The target is a bacterial protein annotated as containing a putative restriction endonuclease domain.

Target sequence: MKSESTKKDKYTYKDYLSWTDDGRWQLIEGIAYDMSPSPSVQHQRVLRKLLVRFDLFLEGKQCEVFSAPFDVRLPEGDEKDEDVKTVVQPDILVVCDESKLDKRGCKGPPDLIVEIVSSSSASMDYIKKLNLYERHGVKEYWIVNPENKTAMIYRLNERKEYEAPEIHSDGDVIESKVLEGFFVNLREIFEE

Starting binder sequence: MKKEMFKIVRTLYGLVSSEELNLKRKAKENPDDEELREKYEEAAEIASAAIAIYEEMLPELKK

Backbone model:
Amino acid sequence: MKSESTKKDKYTYKDYLSWTDDGRWQLIEGIAYDMSPSPSVQHQRVLRKLLVRFDLFLEGKQCEVFSAPFDVRLPEGDEKDEDVKTVVQPDILVVCDESKLDKRGCKGPPDLIVEIVSSSSASMDYIKKLNLYERHGVKEYWIVNPENKTAMIYRLNERKEYEAPEIHSDGDVIESKVLEGFFVNLREIFEE
Amino acid sequence: MKKEMFKIVRTLYGLVSSEELNLKRKAKENPDDEELREKYEEAAEIASAAIAIYEEMLPELKK
């Protein structure tokens, strides 16, 4: 059983580091969000198939892929690490600037994030994280829905704003612009 | 205000278009299910309206 947010109203990364005992949490602008339901088999299959494809494509290249659990800190300015109020754990992330990586994860926006939707995460992924990742400069944000067999792709434009998403079904091939030459056949991803 | 409305319309378009594609697939998988076909047609109509509103807002965002 996961504990609700029972501490303060606003938390920092310092607080977050003390919470390792009872579950998984994210911080968004100082508010703790419970990540408690374990991913389904369907969620894990999609994650695995995507992760393997990213990993094989990136072999020998400058970008590197990671999967949850993996902390991404998103500072709002020049605050000290311990004062950061946003810490997320994307399902999959790609980092092309190795200076963002340290022993605790990633500090600053990854170049590409994939979130794989579950019933417990839908509003978080489609609304809250969309706005968060846009504001922090994540260049490409994939929202993959195994239940609907769809994928949504948001990309930053020159003004650092997401344009209208590309929407794809399981008959489509999607291509990353951040990872030039990387593409995924969604039918293969959603295969059971 | 306009920026916030733009984000709302962009989000609506994404969600409705995803549901439209989901319903299109289900209707193809169940061609005799009239209720699914009707739901698909409704979603398509809303998605069309959402993208039209979004496109109307684009000139304001380029300023």
């Amino acid at each position: 059983m996961k504990s609700e947010s029972t501490k303060k109203d606003k938390y920092t990364y310092k607080d977050y580091l003390s919470w390792t005992d009872d579950g998984r949490w994210q911080l968004i602008e100082g508010i703790a969000y419970d990540m408690s339901p374990s991913p389904s088999v369907q969620h894990q299959r999609v994650l695995r198939k995507l992760l393997v494809r990213f990993d094989l494509f990136l072999e020998g290249k400058q970008c590197e892929v990671f999967s949850a659990p993996f902390d991404v800190r998103l500072p709002e300015g020049d605050e000290k690490d311990e004062d950061v109020k946003t810490v997320v754990q994307p399902d999959i992330l790609v980092v092309c600037d190795e200076s963002k990586l340290d022993k605790r994860g990633c500090k600053g926006p990854p170049d590409l994030i994939v979130e794989i939707v579950s019933s417990s995460s839908a509003s978080m992924d489609y609304i809250k994280k969309l706005n968060l990742y846009e504001r922090h400069g994540v260049k490409e944000y994939w929202i993959v829905n195994p239940e609907n067999k769809t994928a949504m792709i948001y990309r930053l434009n020159e003004r650092k704003e997401y344009e209208a998403p590309e929407i794809h079904s399981d008959g489509d091939v999607i291509e990353s612009k951040v990872l030039e030459g990387f593409f995924v056949n969604l039918r293969e991803i959603f295969e059971e | 205000m306009k920026k916030e409305m733009f984000k709302i319309v962009r989000t609506l378009y994404g969600l409705v278009s995803s549901e439209e594609l989901n319903l299109k697939r289900k209707a193809k998988e169940n061609p005799d299910d009239e209720e699914l076909r009707e739901k698909y047609e409704e979603a398509a109509e809303i998605a069309s309206a959402a993208i039209a509103i979004y496109e109307e807002m684009l000139p304001e965002l380029k300023k």

Every structure here, and every gain, loss or tie, is a computational estimate rather than a measurement.

Problem. Is R10F+E19H, in the starting binder, predicted to help or harm the complex?

Solution. It is very harmful, so the start remains the baseline. R10, in the binder's first helix, forms a salt bridge with target E134, hydrogen-bonds to the Y162 backbone and lies against Y154, Y162 and E163. Phenylalanine cannot supply those polar bonds, while binder E19 only grazes target N148. R10F is the likelier cause, though the mutant cannot be docked reliably.

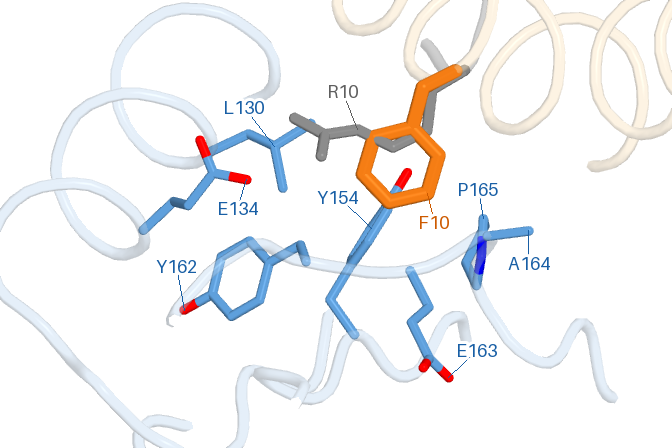
R10F near target E134, Y154 and Y162, with the old side chain gray, the new one orange and target residues blue. Throughout, dashed lines are the polar contacts of just the one model drawn; some don't hold up in repeat predictions, and the text doesn't count them.

Problem. Only mutants with better predicted binding fit the budget. Does S18E+K62E qualify?

Solution. No, predicted binding is flat and the baseline stays. E18 reaches further than serine, hydrogen-bonding to target N145, N148 and T150. In the binder's second helix, E62 trades a backbone hydrogen bond to target R159 for a salt bridge. The cost of stripping water from these charges may offset the new bonds.

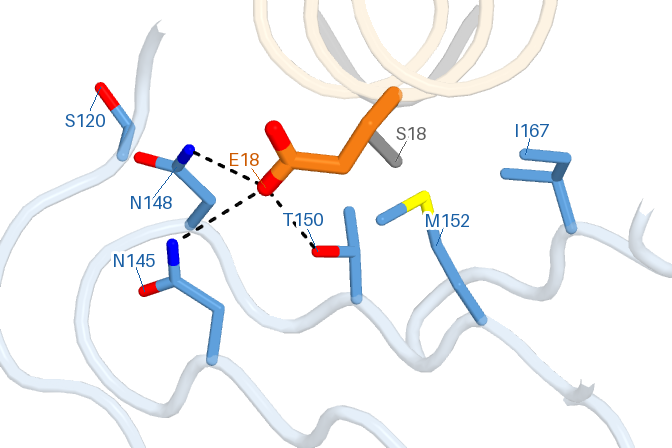
S18E with target N145, N148, T150 and M152.

Problem. Is predicted binding lost with E19D+K62R?

Solution. No, it is preserved, and the baseline is unchanged. The shorter D19 gives up a marginal contact. R62 gains a salt bridge with target E161 but sits near the like-charged R159, which loses its hydrogen bond to binder L61. These effects may cancel.

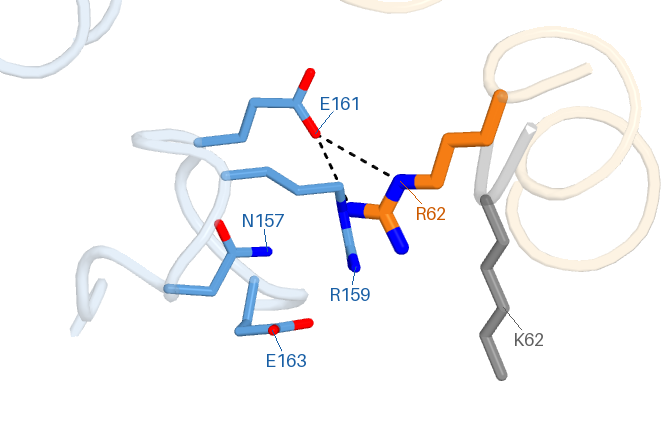
K62R with target R159, E161 and E163.

Problem. Does T11I+S18W lose predicted affinity?

Solution. Yes, and it is discarded. T11 lightly brushes target Y126, I127 and L130, and S18 does the same at T150, M152 and I167. Larger hydrophobic groups may crowd these sites, but no dependable complex emerges to show it.

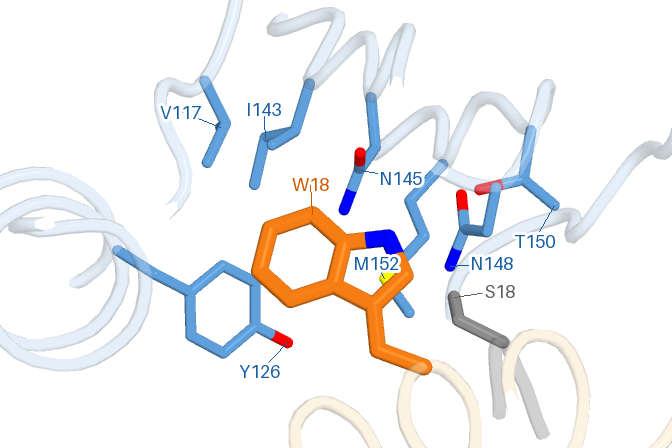
S18W with target Y126, N148, T150 and M152.

Problem. Classify R10N+L61A by predicted affinity: enhancing, reducing or neutral.

Solution. It is strongly reducing, and is dropped. Asparagine is polar, but shorter than arginine and unable to form its salt bridge with target E134. L61 bonds to target R159 through backbone, which alanine also has, so suspicion falls on R10N. The mutant's placement is uncertain.

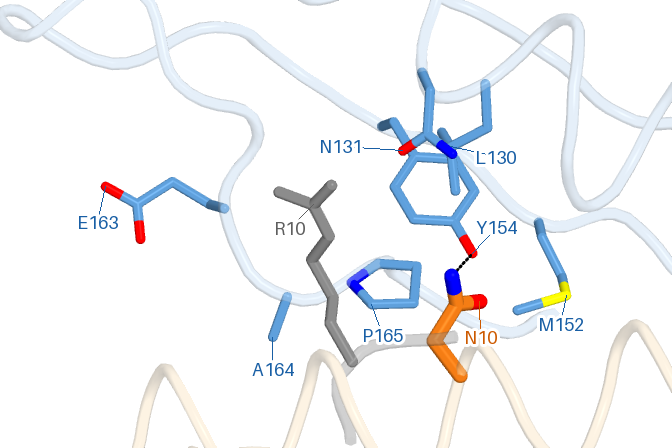
R10N with target N131, Y154 and E163.

Problem. Is T11A+E45A helpful or harmful to the modelled complex?

Solution. It is helpful and becomes the baseline. Where threonine made only glancing contact, A11 nestles against target Y126 and hydrogen-bonds to it through its backbone, although binder L61 loses its bond to target R159. A smaller side chain may let the helix settle closer. Position 45, in the second helix, has no lasting target contact, but alanine could contribute by favoring the helix.

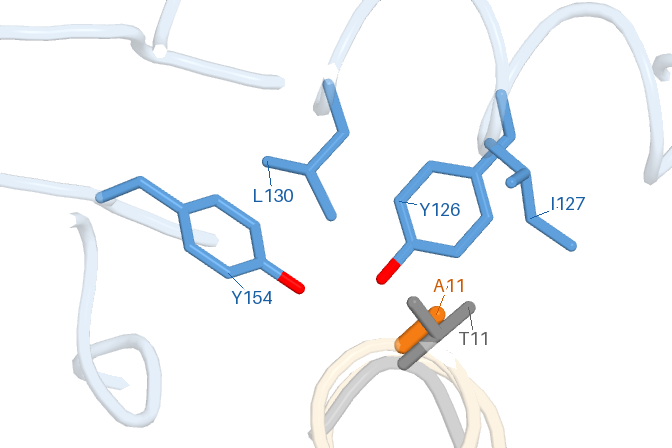
T11A with target Y126, I127 and L130.

Problem. Does R10G+E19R earn a place in a budget reserved for predicted gains?

Solution. No, predicted binding falls sharply and the mutant is rejected. Glycine removes the side chain holding target E134, Y162 and, in this baseline, N131, and also tends to loosen helices. R19 reverses a charge at the interface's edge. Without a reliable bound structure, their shares are unclear.

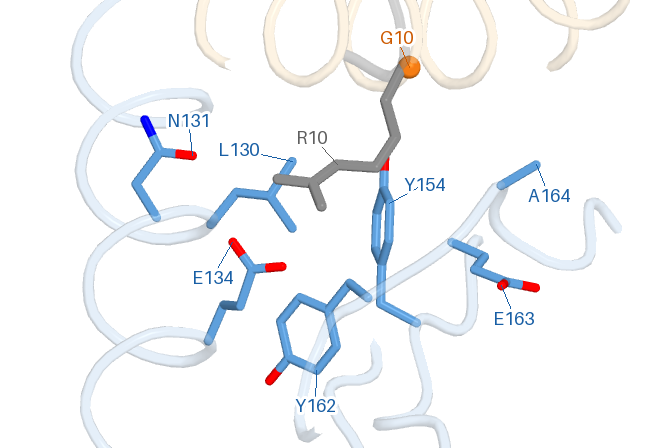
R10G laid onto the baseline's pose, with target N131, E134 and Y162.

Problem. Is binding expected to be lost with G14R+R25Y?

Solution. Yes, heavily, so the baseline stands. Binder G14 lies just within reach of target Y126, M152, Y154, P165 and I167, a largely hydrophobic patch where arginine probably has no room. Binder R25 bonds to the target's N148 backbone and rests against K149, contacts tyrosine may not reproduce. The prediction settles on no trustworthy arrangement.

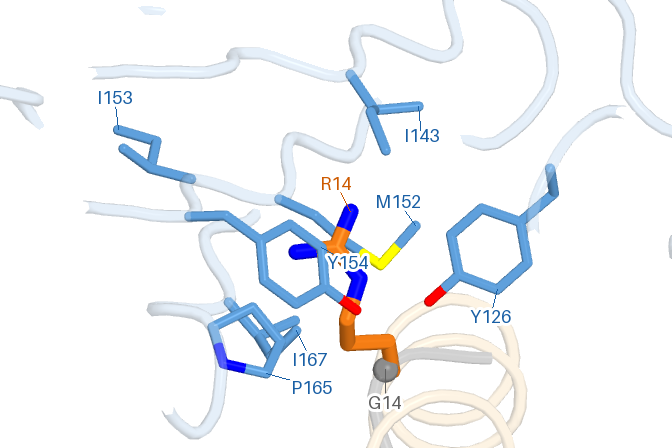
G14R laid onto the baseline's pose, with target Y126, M152, Y154 and P165.

Problem. Does G14I+L15Y lose affinity in the prediction?

Solution. Yes, by a wide margin, and it is set aside with its binding mode unresolved. Isoleucine suits a hydrophobic patch chemically, so this second loss suggests that space limits position 14. However, replacing binder L15, which leans on target Y126, with a bulkier tyrosine could also be responsible.

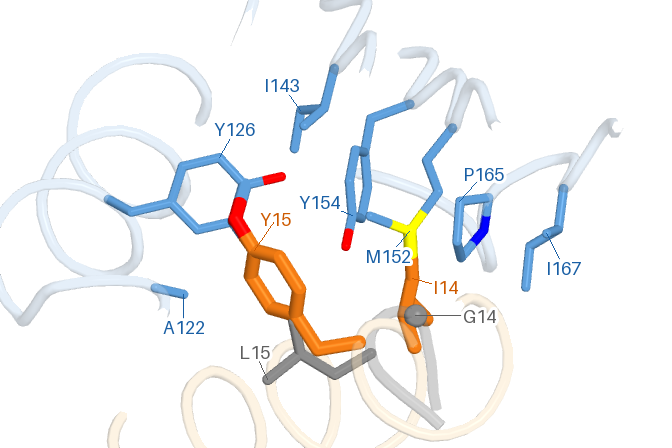
G14I+L15Y with target Y126, M152, Y154 and I167.

Problem. Is R10Y+A11N best classed as enhancing, reducing or neutral for computed affinity?

Solution. It is strongly reducing, and is not kept. Tyrosine can donate a hydrogen bond but has no positive charge for target E134. Asparagine adds polar bulk where A11 fits against target Y126. Either could matter, and the complex is too uncertain to tell.

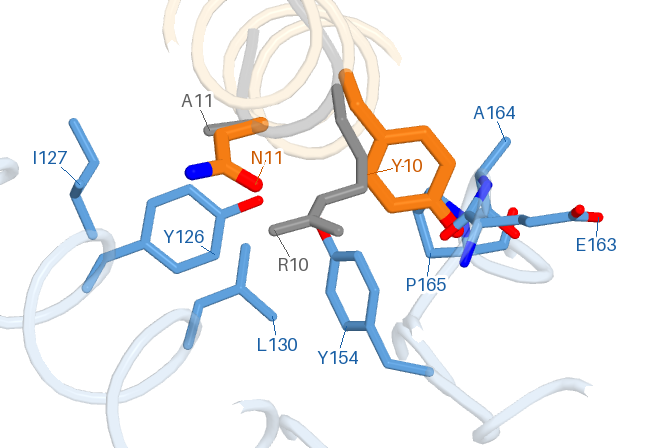
R10Y+A11N laid onto the baseline's pose, with target Y126, L130 and Y154.

Problem. Is E19D+Y54D expected to help or harm the complex?

Solution. It is very harmful, leaving the baseline in place and giving no credible docking. Y54 reaches from the binder's second helix to cover target A164 and hydrogen-bond to its backbone. Aspartate is much shorter and brings negative charge toward target E163. Since E19D was tolerated alongside K62R, Y54D is the probable cause.

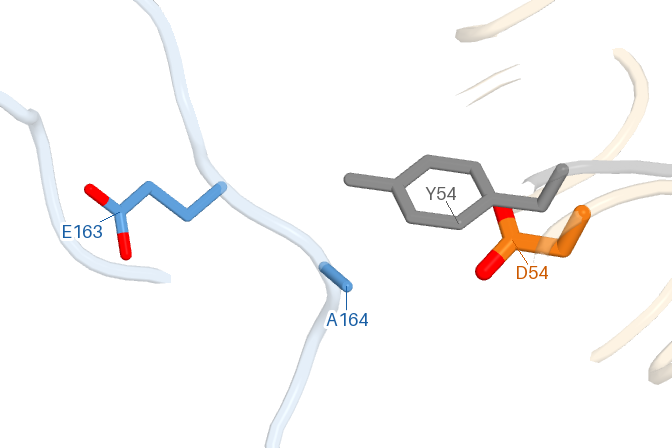
Y54D with target E163 and A164.

Problem. With a budget only for predicted improvements, does A50V+K62Y qualify?

Solution. It qualifies: predicted binding rises, and this is the new baseline. K62 had a salt bridge with target E163 but sat beside the positive R159. Y62 lies against R159 and E161 and hydrogen-bonds to E161, plausibly keeping contact without repulsion. Binder R10 meanwhile loses touch with target N131 and E163. Position 50 stays off the interface, though V50 could help through the fold.

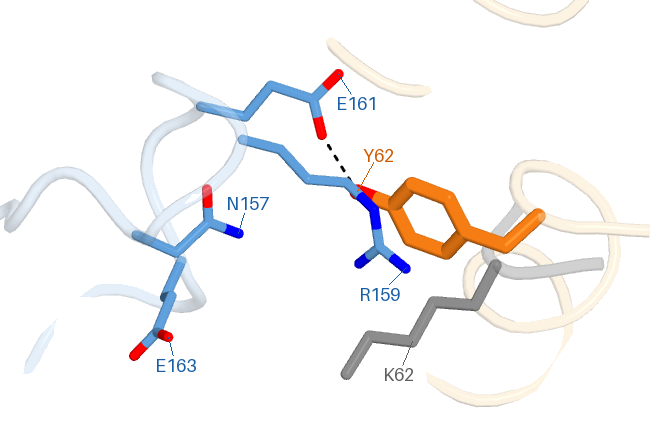
K62Y with target R159, E161 and E163.

Problem. Does predicted binding decline with Y13W+S18A?

Solution. No, it holds about level, and the baseline is retained. W13 covers target A164 and P165 as tyrosine did, and A18 rests against target T150. Binder K7 gains a salt bridge with target E134, while binder Y62 loses packing against target E161. Neither replaced hydroxyl appears essential.

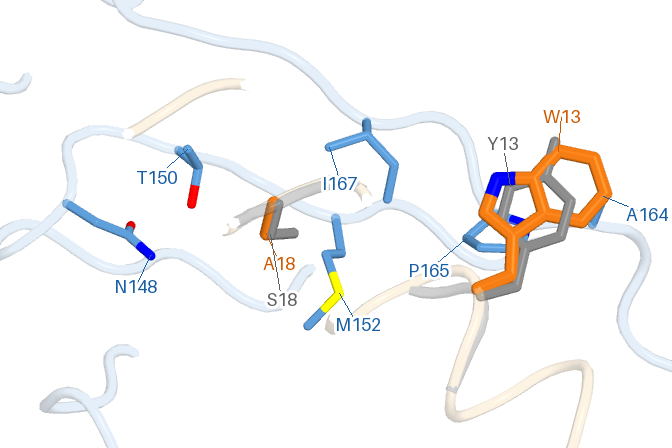
Y13W+S18A with target T150, A164 and P165.

Problem. Is Y13F+Y62V predicted to lose affinity?

Solution. Yes, so it is not adopted. F13 keeps the contacts with target A164 and P165. The short V62 only skims target R159 and loses the hydrogen bond to E161, whose salt bridge with binder K3 also disappears. This points toward Y62V without isolating it.

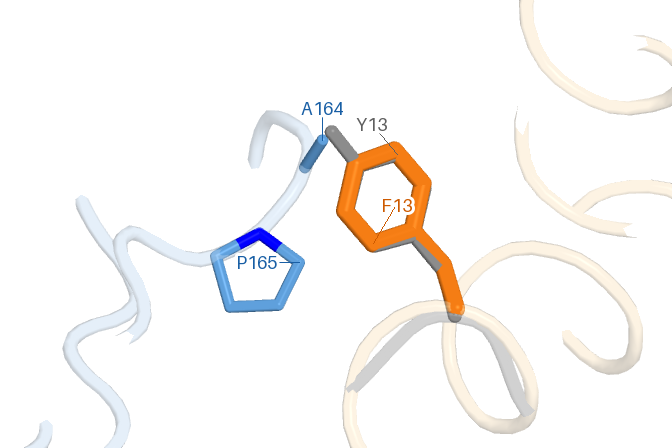
Y13F with target A164 and P165.

Problem. Classify the predicted effect of R10F+Y13F on affinity: enhancing, reducing or neutral.

Solution. It is strongly reducing, and the baseline holds. No convincing complex forms. F13 kept its contacts in the previous mutant, so the likelier explanation is that F10 cannot bond to target E134 and Y162 as arginine does.

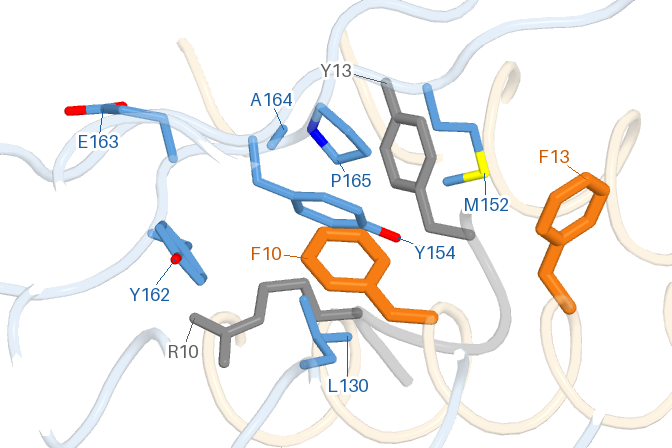
R10F+Y13F with target Y154, Y162, A164 and P165.

Problem. Is R10L+Y54H harmful or helpful to the computed complex?

Solution. It is very harmful, and is abandoned. Leucine offers hydrophobic surface but none of arginine's polar bonds, and histidine may be too short to replace Y54's bond to the target's A164 backbone. The bound geometry is doubtful, so neither mutation can be singled out.

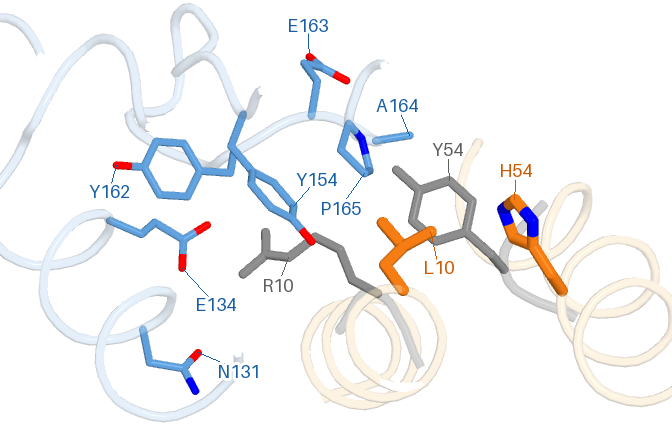
R10L+Y54H with target E134, Y162 and A164.

Problem. Would V16T+P59A pass if the budget covers only better predicted binders?

Solution. Yes, predicted binding goes up and it becomes the baseline. Neither position holds the target before or after, and binder Y62 even loses packing against target E161, so the contacts do not explain the gain. Removing proline may steady the second helix, and threonine makes position 16 in the first more polar.

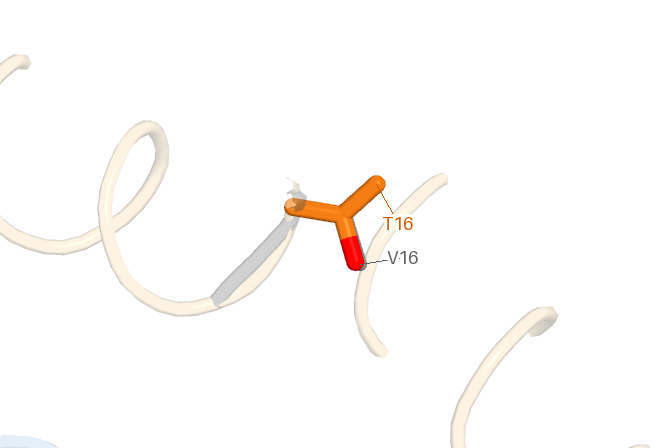
V16T, with no target residue close enough to be drawn.

Problem. Is any predicted binding lost with Y13W+R25A?

Solution. Yes, it declines, and the baseline is kept. W13 still covers target A164 and P165, but A25 no longer reaches target N148 or K149, and binder N22 loses its hydrogen bond to N148. Y13W was tolerated earlier, so R25A is the likelier cause. Arginine's contacts seem to outweigh any repulsion from K149.

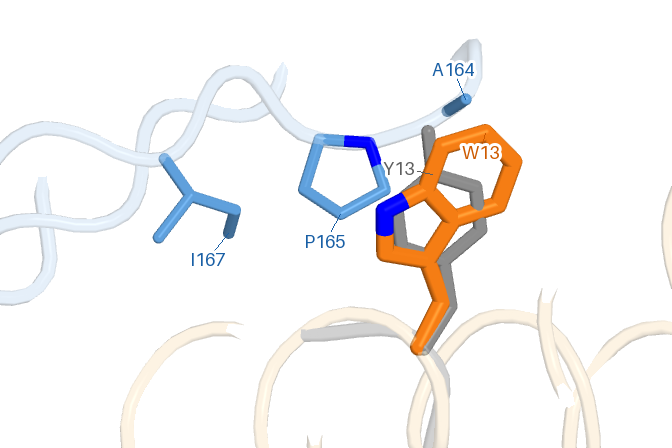
Y13W with target A164, P165 and I167.

The best design carries T11A+V16T+E45A+A50V+P59A+K62Y. It has a confidently modelled interface and is predicted to bind far better than the start.

Final binder sequence: MKKEMFKIVRALYGLTSSEELNLKRKAKENPDDEELREKYEEAAAIASAVIAIYEEMLAELYK

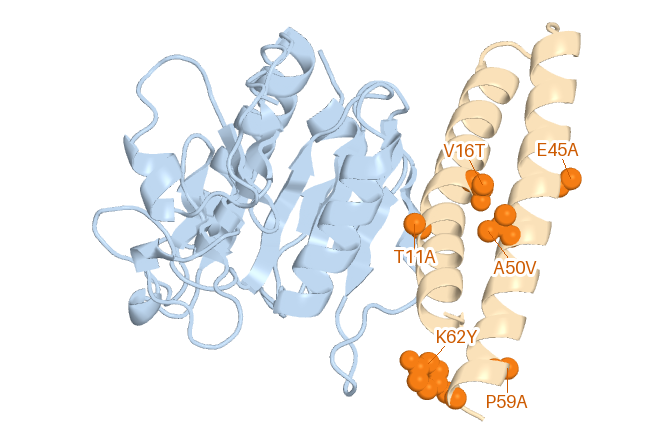
The final complex, with the target pale blue, the binder pale orange and side chains that differ from the start as orange spheres.

Mutations came in pairs, so lessons about single positions are inferences. The predictions most consistently favor arginine at binder position 10, pairing with target E134, bonding to the Y162 backbone and lying against Y154. Every mutant replacing it fares far worse. Along the same helix they favor small residues, A11 and G14, facing the hydrophobic surface around target Y126, and an aromatic ring at 13 over target A164 and P165.

In the final model, binder K3 and K7 pair with target E161 and E134. Binder L15 meets target Y126, binder S17 and L21 meet target I167, and binder N22 and R25 hold target N148. From the second helix, the predictions favor tyrosines that both pack and hydrogen-bond: Y54 at target A164, and Y62 at target R159 and E161.

They disfavor added bulk at 11 and 14, tryptophan at 18, and shorter side chains at 25, 54 and 62. Extra charged contacts at 18 or 62 bring no clear gain, whereas changes off the interface, such as removing a helical proline, may improve predicted binding.